# Side-chain requirements for an antibody Fv against a DUF1893 domain-containing protein

A surface that mixes charged side chains with small nonpolar patches poses a problem of solvation: covering the nonpolar atoms also strips water from the neighbouring charges, which then need new partners. The site examined here, on a DUF1893 domain-containing protein from an Oscillospiraceae bacterium, is such a surface, formed by glutamate-rich helices and a connecting loop.

Target sequence: MSVNLTKAREILAGGGFTFAAFNGETALTDDRRGVKPLLDILDRGETLRGFSAADKVVGKAAAFLYVLLDVNEIYADVISGHALSVLEEHNVHAEYSVLTEAVKNRAGTGFCPMETAVLGENVPESALEKIRAEIIELSRNKN

Starting Fv: VH: EVQLLESGGGLVQPGGSLRLSCAASGFTLSSYLMAWVRQAPGKGLEWVSLLGYIRGRTYYADSVKGRFTISRDNSKNTLFLQMNRLRVEDTAVYFCVRLNFDKPGAFDLWGRGTLVTVSS VL: DIQMTQSPSTLSASVGDRVTMTCRASQTVSKSLAWYQQKPGKAPKLLIYQASSLQSGIPSRFSGSGSGTEFTLTISSLQPDDVATYYCQQSFFFRTFGLGTKVEIK

Predicted structure:
């Protein structure tokens, strides 16, 4: 485990964060659930190049976003097999505490909507398009 | 108006090479997933290649992998398909196509196509 | 590869008829399915995306339905302008097209 990844894990464990990243100088943190922290970085035109990231839960959608952000490596408290496959195919080193078959919805009865949206996808930019469309759909359904 | 215009098709012998061009107008090509789709005479449609716009990764159908290369020139707003070691079964009309996130997975804009004939 | 099977391969009907054609996937493609219309010598034109969403500018007599492995394109009242070949395309895993259904007028 690298020094940067160790530090990112400590930051994640020490606060109420869902996401932490460290590049040796700068720490990034976020406490929002889901893919929003990663999407916001992408939407600002920023990258995670040079960063090691630690995350509470990494599903396939988050894995595609980490690939698009050019992250050096990640640690996940919980990672899905689908996410691990994406990261491995794109040469992103991943460590984890728990490997799960799938990231479930809040009720525990099936995949979360974001995971369903990208389940068969293997092109990161195509996954991004589906993720953005799903976020719009989910925001409309909260009315 | 948004358009795609292919060029560079023609007659070539087996084993030869061609480079197809696709000029985009009315939109910035480097902001979209771009692809090539081909149609052999009297036959159905076959996806050939896809170019990612963030990481620039390329994807190929098994039938063309190792022989074809997709690329773009952003200064000319142009997509390319370099076709090497052409075979008779590569004979087709080649379409340049665009994907848009509003219609996930679908090809919403098609060029007119350019004919490639591979024959002795 | 996900294989897409279209039926029938050729369909003859009269002007005004309700026309239905099917597309079956070799494994689930969820709702990641599009339909295209192609006339001879022309590029395909997008009709339906995400199984049932009608593309802008397409007449409302066209509709799509289905999810998973079985999908249907319906033309509620066949018009002369609808003589064409119709292709389905999955986008669940890369892109695969069906072989098409050719629609003719009797």
């Amino acid at each position: 485990m690298s020094v940067n990844l160790t530090k990112a894990r400590e930051i994640l464990a020490g606060g109420g964060f869902t996401f932490a990243a460290f590049n040796g100088e700068t720490a990034l943190t976020d406490d929002r659930r889901g893919v929003k922290p990663l999407l916001d970085i992408l939407d600002r035109g920023e990258t995670l190049r040079g960063f090691s990231a630690a995350d509470k839960v990494v599903g396939k959608a988050a894995a595609f976003l980490y690939v698009l952000l050019d992250v050096n490596e990640i640690y996940a408290d919980v990672i899905s097999g689908h996410a691990l496959s994406v990261l491995e195919e794109h040469n992103v080193h991943a460590e984890y505490s728990v490997l799960t078959e799938a990231v479930k919805n809040r009720a525990g009865t099936g995949f979360c909507p974001m995971e369903t949206a990208v389940l068969g996808e293997n092109v990161p930019e195509s996954a991004l398009e589906k993720i953005r469309a799903e976020i719009i759909e989910l925001s409309r359904n909260k009315n | 108006e948004v358009q795609l215009l292919e060029s560079g098709g023609g007659l070539v012998q087996p084993g030869g090479s061609l480079r197809l061009s696709c000029a985009a107008s009315g939109f910035t090509l480097s902001s979209y997933l771009m692809a090539w789709v081909r149609q052999a005479p009297g036959k159905g449609l076959e996806w050939v290649s896809l170019l990612g716009y963030i990481r620039g990764r390329t994807y190929y159908a098994d039938s063309v992998k190792g022989r074809f290369t997709i690329s773009r020139d952003n200064s000319k707003n142009t997509l390319f398909l370099q076709m090497n070691r052409l075979r008779v079964e590569d004979t087709a009309v080649y379409f340049c196509v665009r994907l848009n996130f509003d219609k996930p997975g679908a090809f919403d804009l098609w060029g007119r196509g350019t004919l490639v004939t591979v024959s002795s | 590869d996900i294989q897409m099977t279209q039926s029938p391969s050729t369909l003859s009907a009269s002007v005004g008829d309700r026309v239905t054609m099917t597309c079956r996937a070799s494994q689930t493609v969820s709702k990641s399915l599009a339909w295209y219309q192609q006339k001879p010598g022309k590029a395909p034109k997008l009709l339906i995306y995400q199984a049932s969403s009608l593309q802008s500018g397409i007449p409302s007599r066209f509709s799509g339905s289905g999810s998973g492995t079985e999908f249907t394109l319906t033309i509620s009242s066949l018009q002369p302008d609808d003589v064409a070949t119709y292709y389905c395309q999955q986008s669940f895993f890369f892109r695969t097209f069906g072989l098409g259904t050719k629609v003719e007028i009797k």

All structures and all gains or losses in binding are computed predictions, and none has been checked by experiment. Binder residues are labelled VH or VL and numbered sequentially along each chain, without an antibody numbering scheme. Each round compares a variant with the parent sequence, meaning the best design up to that point.

## CDR-H2 and the CDR3 loops

In round 1, VH R55V is predicted to be severely damaging. The parent arginine, in CDR-H2, forms a salt bridge with target D70, rests against target L68 and makes a backbone hydrogen bond to target E125, although it also lies near the like charge of target R49. The variant cannot be placed reliably on the target. Valine is short and uncharged, so losing the salt bridge probably outweighs any relief of repulsion.

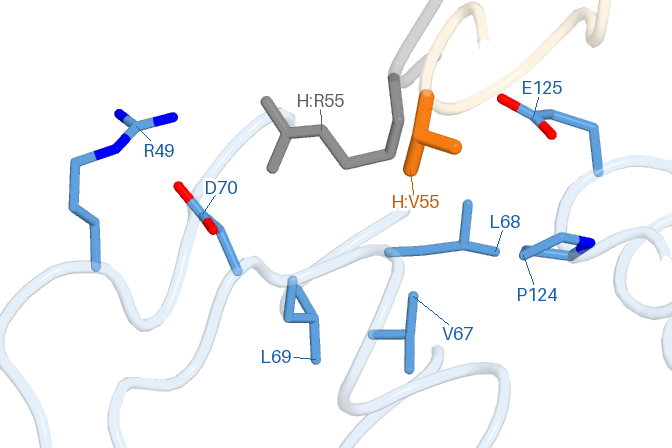
VH R55V is overlaid on the parent pose, with the old side chain in gray, the new one in orange and target residues, including R49, L68, D70 and E125, in blue. Dashes in these pictures mark polar contacts in a single prediction; the discussion ignores those that don't recur across predictions.

Round 2 tests VH F107S + VL F92G, which comes out behind in the prediction. VL F92 in CDR-L3 covers target L119 and G120, whereas VH F107 in CDR-H3 has no persistent contact with the target. No dependable binding geometry emerges. Glycine removes a packing surface and serine may disturb the Fv internally, but their effects cannot be separated.

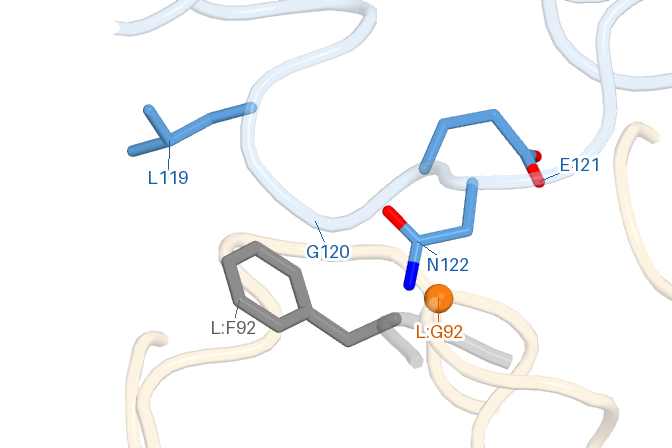
VL F92G is shown beside target L119, G120, E121 and N122.

VH I54Q + G56N, in round 3, falls far behind in the prediction. VH I54 lies against target L68 and E125 and bonds to the latter through its backbone, while VH G56 only grazes that glutamate. The variant's placement is uncertain. A polar amide may suit the leucine poorly, or the loop may need the flexibility of glycine.

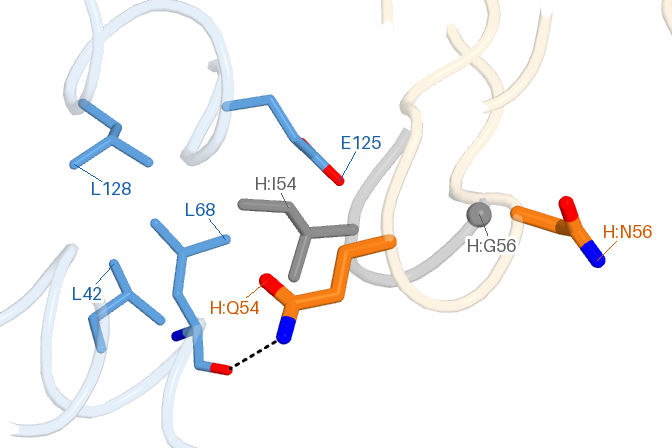
VH I54Q + G56N is shown with target L42, L68, E125 and L128.

For round 4, VH G52R + I54F is predicted to be highly damaging. In the parent sequence, VH G52 sits at the edge of contact with target E125, and VH I54 fits against target L68 and E125. Both substitutions add bulk, so crowding is plausible, although there is no trustworthy model of the complex to show it or to single out either change.

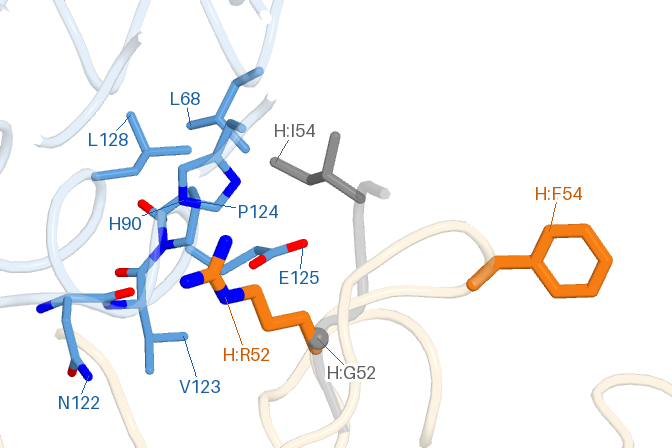
VH G52R + I54F is superimposed on the parent pose near target L68, V123, P124 and E125.

Round 5 introduces VL S91F, and the variant comes out far behind in the prediction. This CDR-L3 serine hydrogen-bonds to target K130 through its backbone. Phenylalanine could in principle keep that bond, yet the Fv finds no well-defined position, which suggests that the ring displaces the loop or its neighbours.

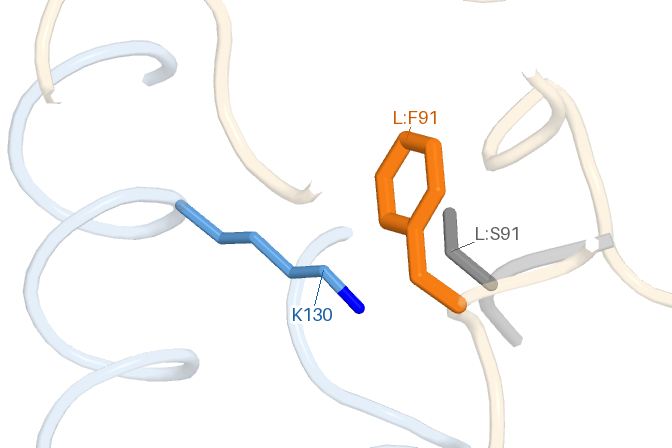
VL S91F is shown next to target K130.

With VH R55Y in round 6, the predicted damage is again large, and the bound arrangement is unresolved. Tyrosine offers ample surface for target L68 but cannot replace the salt bridge to target D70. Since both a small and a large neutral residue fare badly, the charge and reach of arginine are the likely requirements.

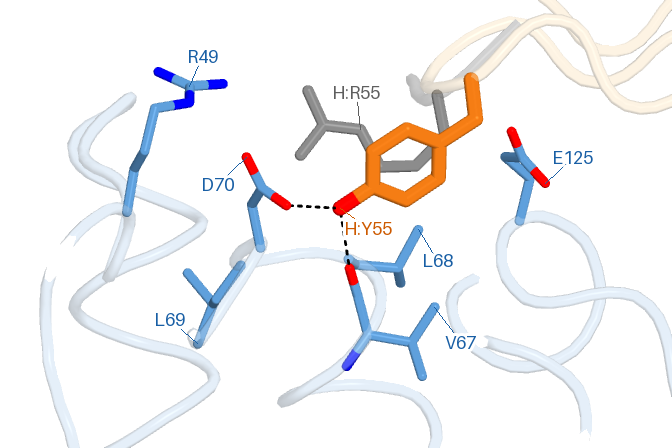
VH R55Y is shown among target R49, L68, D70 and E125.

Round 7 examines VH G52R alone, which is predicted to be strongly damaging. The glycine makes only glancing contact with target E125, and no reliable complex is obtained with arginine. Space or backbone geometry seems to matter more here than an opposing charge. This substitution could account for round 4 by itself, leaving the effect of VH I54F unknown.

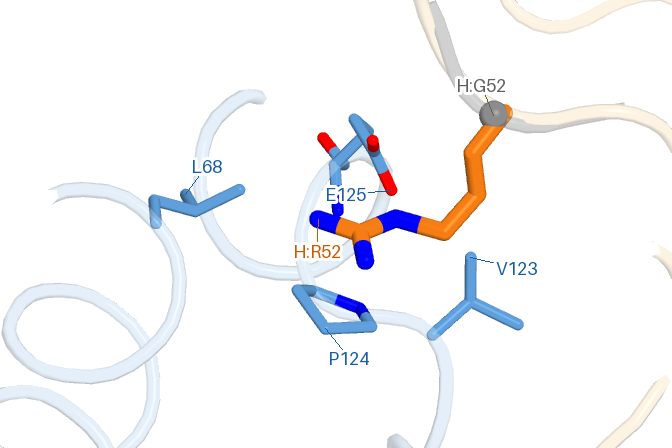
VH G52R is laid onto the parent pose beside target L68, V123, P124 and E125.

In round 8, the prediction puts VH Y53W + VL F92Y far behind. VH Y53 engages target E125 through packing and a backbone hydrogen bond, and VL F92 lies over target L119 and G120. Both positions remain aromatic, but the variant has no credible docked structure. Either enlargement may exceed the available room, and the starting Fv remains the parent sequence.

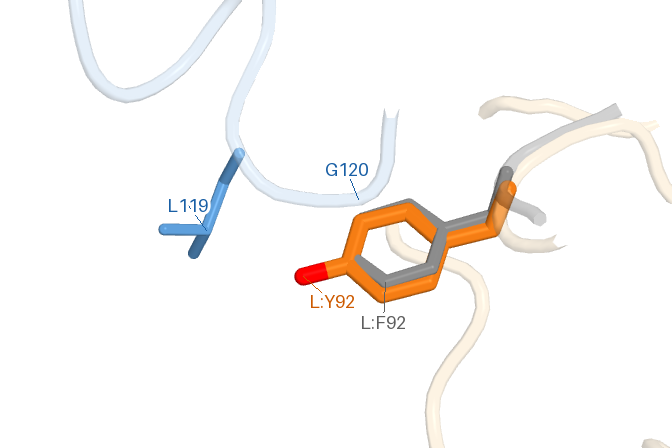
VL F92Y is overlaid on the parent pose with target L119 and G120.

## CDR-H3 and the helix bearing target E129

Round 9 makes the substitution VH F101H, which is predicted to be strongly advantageous. Phenylalanine presses against target E129, whereas histidine only brushes it, and VH P104 now packs against that glutamate. A smaller, polar ring is probably a better neighbour for a carboxylate and may let the loop settle closer, although no new hydrogen bond or salt bridge is seen. VH F101H enters the parent sequence.

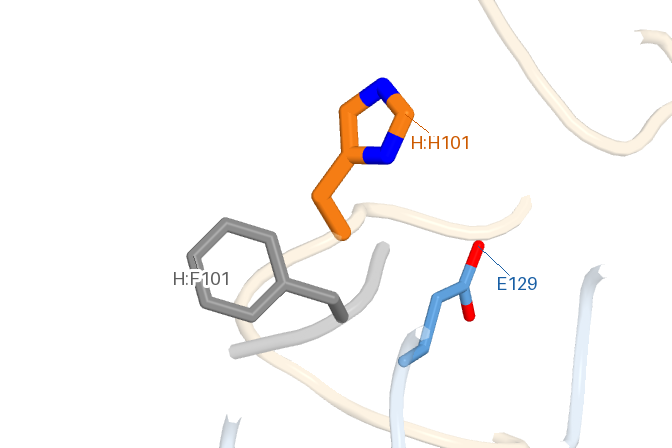
VH F101H is shown beside target E129.

## CDR-L3 and CDR-H2 along the target loop

VL F93W, in round 10, comes out far behind in the prediction. Both rings lie against target N122, and the variant even adds a hydrogen bond from VL R95 to target S126. The contacts do not explain the loss, though a larger ring may be awkward beside this polar stretch of loop.

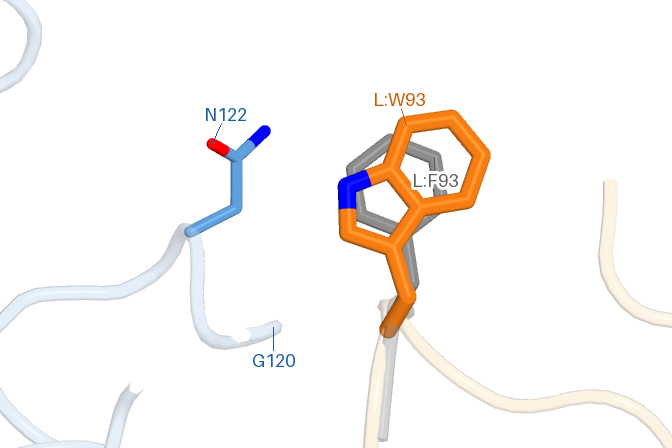
VL F93W is shown with target G120 and N122.

In round 11, VH Y53F is predicted to be damaging. The packing and backbone hydrogen bond to target E125 both survive. Elsewhere, VH P104 gains contact with target A133 while VH R55 loses contact with target L68. Removing the hydroxyl may shift the Fv slightly, but these changes give no clear cause.

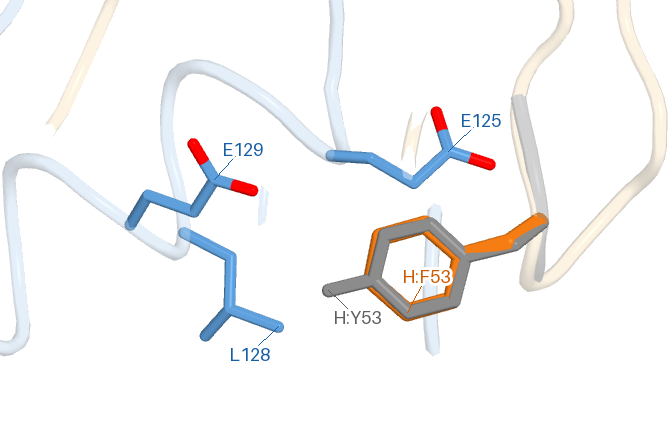
VH Y53F is shown near target E125, L128 and E129.

Round 12 tests VL F93S, which comes out ahead in the prediction. Where phenylalanine simply leans on target N122, serine hydrogen-bonds to that residue and to the backbone of target G120. Together with the tryptophan result, this suggests that the site prefers a small polar partner to aromatic bulk. The substitution is carried forward.

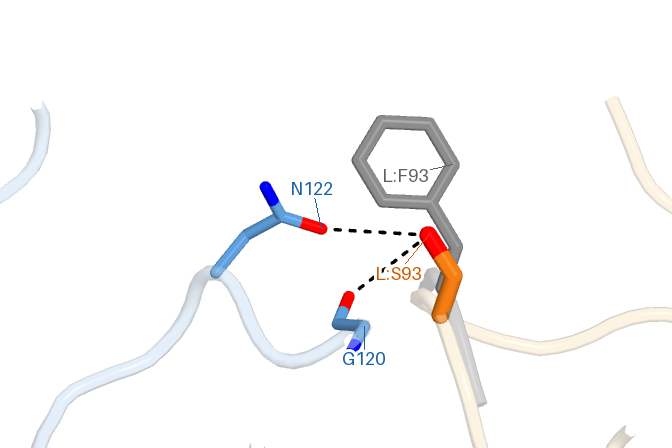
VL F93S is shown with target G120 and N122.

For VH Y59H, in round 13, the prediction is heavily damaging. Histidine still meets target V123, as tyrosine does, but VH L50 loses its contact with that valine. VH R55 also gives up its packing on target L68 and its backbone bond to target E125. VH R57 gains a hydrogen bond to the backbone of target V67 and contact with target P124, evidently without compensating. Tyrosine may therefore help to position CDR-H2 as a whole.

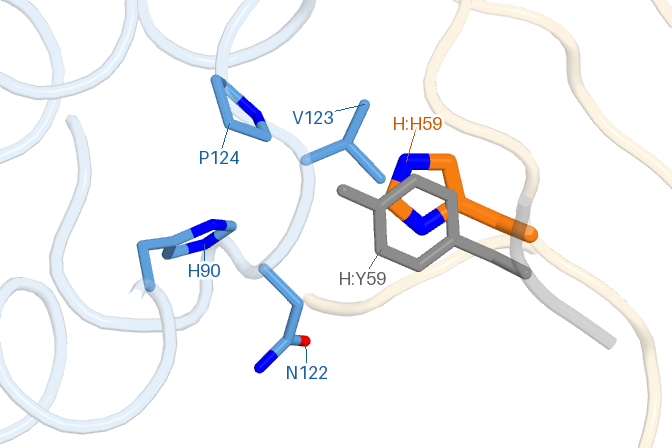
VH Y59H is shown among target H90, N122, V123 and P124.

## The VL and VH flanks of the interface

Round 14 combines VL S32Y + R95Y, and the pair is predicted to be advantageous. VL S32 in CDR-L1 scarcely reaches target K130, whereas tyrosine lies against target A117 and K130 and hydrogen-bonds to the alanine's backbone. VL position 95 has only marginal contact with target S126 before and after. A salt bridge also appears between VL K31 and target E134, as does a hydrogen bond between VH Y53 and target E129. The new direct contacts belong to VL Y32, but neither substitution is tested alone, so the gain is credited to the pair. Both join the parent sequence.

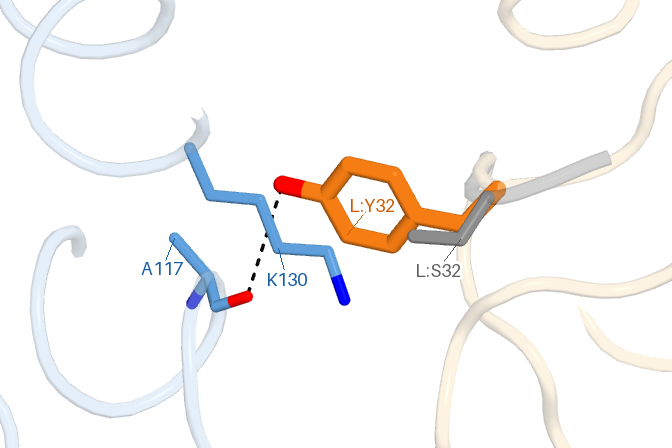
VL S32Y is shown beside target A117 and K130.

In round 15, VH L50V is predicted to be tolerated, with essentially no change. The shorter side chain nearly loses the contact that leucine makes with target V123, and a hydrogen bond from VH R57 to target H90 disappears. Neither interaction seems critical in this background. The parent sequence keeps leucine.

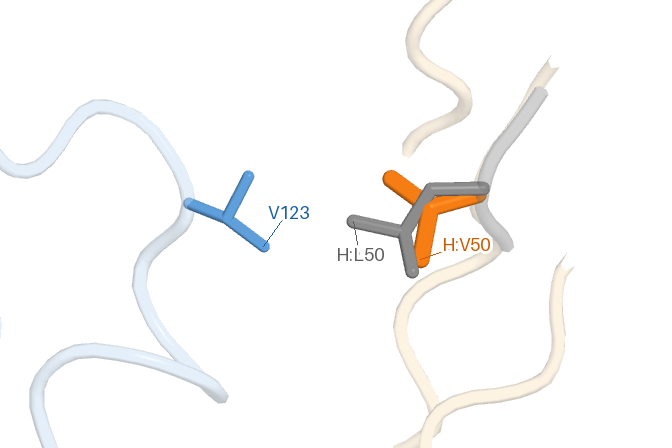
VH L50V is shown next to target V123.

VL Y32W, in round 16, comes out about level in the prediction. Tryptophan reproduces the packing against target A117 and K130 and the hydrogen bond to the alanine's backbone. An aromatic ring bearing a hydrogen-bond donor appears to serve in either form, and tyrosine is retained.

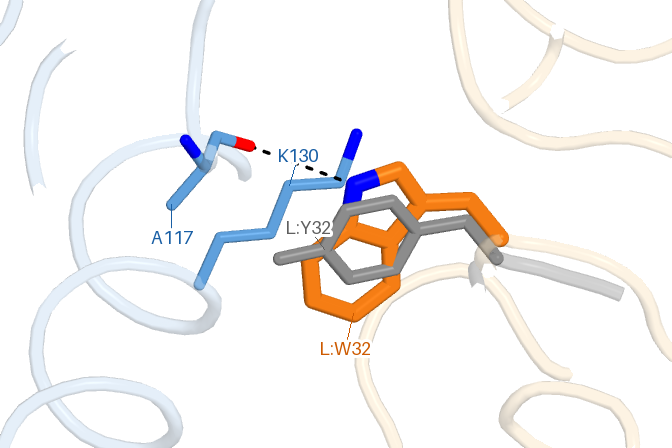
VL Y32W is shown with target A117 and K130.

Round 17 introduces VH R57S, which is predicted to be tolerated without gain. Arginine packs against and hydrogen-bonds to target H90, while serine makes no lasting contact. VH R55 meanwhile picks up packing on target V67 and a hydrogen bond to its backbone, which may offset the loss. The parent sequence is unchanged.

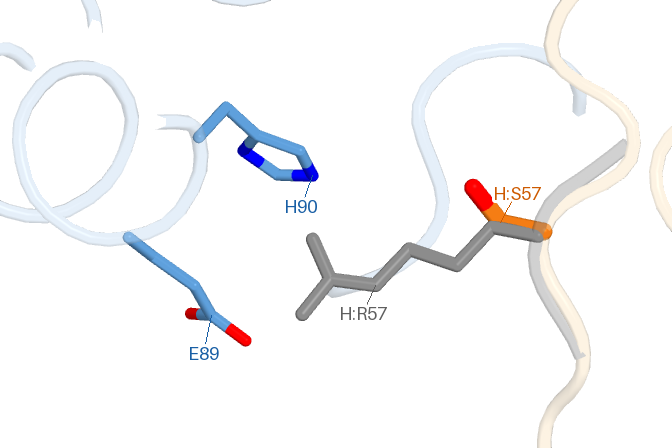
VH R57S is shown near target E89 and H90.

## The interface as a whole

The best design carries VH F101H together with VL S32Y + F93S + R95Y. It comes out far ahead of the starting Fv in the prediction, and its interface is modelled with confidence.

Final Fv: VH: EVQLLESGGGLVQPGGSLRLSCAASGFTLSSYLMAWVRQAPGKGLEWVSLLGYIRGRTYYADSVKGRFTISRDNSKNTLFLQMNRLRVEDTAVYFCVRLNHDKPGAFDLWGRGTLVTVSS VL: DIQMTQSPSTLSASVGDRVTMTCRASQTVSKYLAWYQQKPGKAPKLLIYQASSLQSGIPSRFSGSGSGTEFTLTISSLQPDDVATYYCQQSFSFYTFGLGTKVEIK

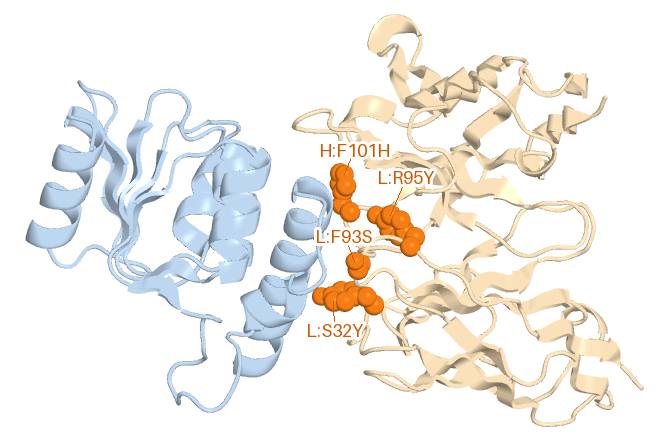
The final complex is shown with the target in pale blue, the binder in pale orange and the side chains that differ from the start as orange spheres.

The predictions favor a CDR-H2 that holds target E125 through the backbone of VH residues 53 to 55 and presents VH R55 to target D70. They support glycine at VH 52 and tyrosine at VH 53 and 59. VH I54 covers target L68 and VL F92 covers target L119 and G120, although both are varied only alongside other positions.

Beside the target's polar groups, the preferred residues are histidine at VH 101, near target E129, and serine at VL 93, facing target G120 and N122. With VL Y95 present, either tyrosine or tryptophan at VL 32 suits target A117 and K130. There is some latitude at VH 50, which accepts valine, and at VH 57, which accepts serine.

The predictions argue against neutral replacements for VH R55, bulky side chains at VH 52, VL 91 and VL 93, and the assumption that one aromatic ring can stand in for another. Overall, they favor preserving the core of CDR-H2 while giving the target's exposed polar groups polar neighbours of suitable size.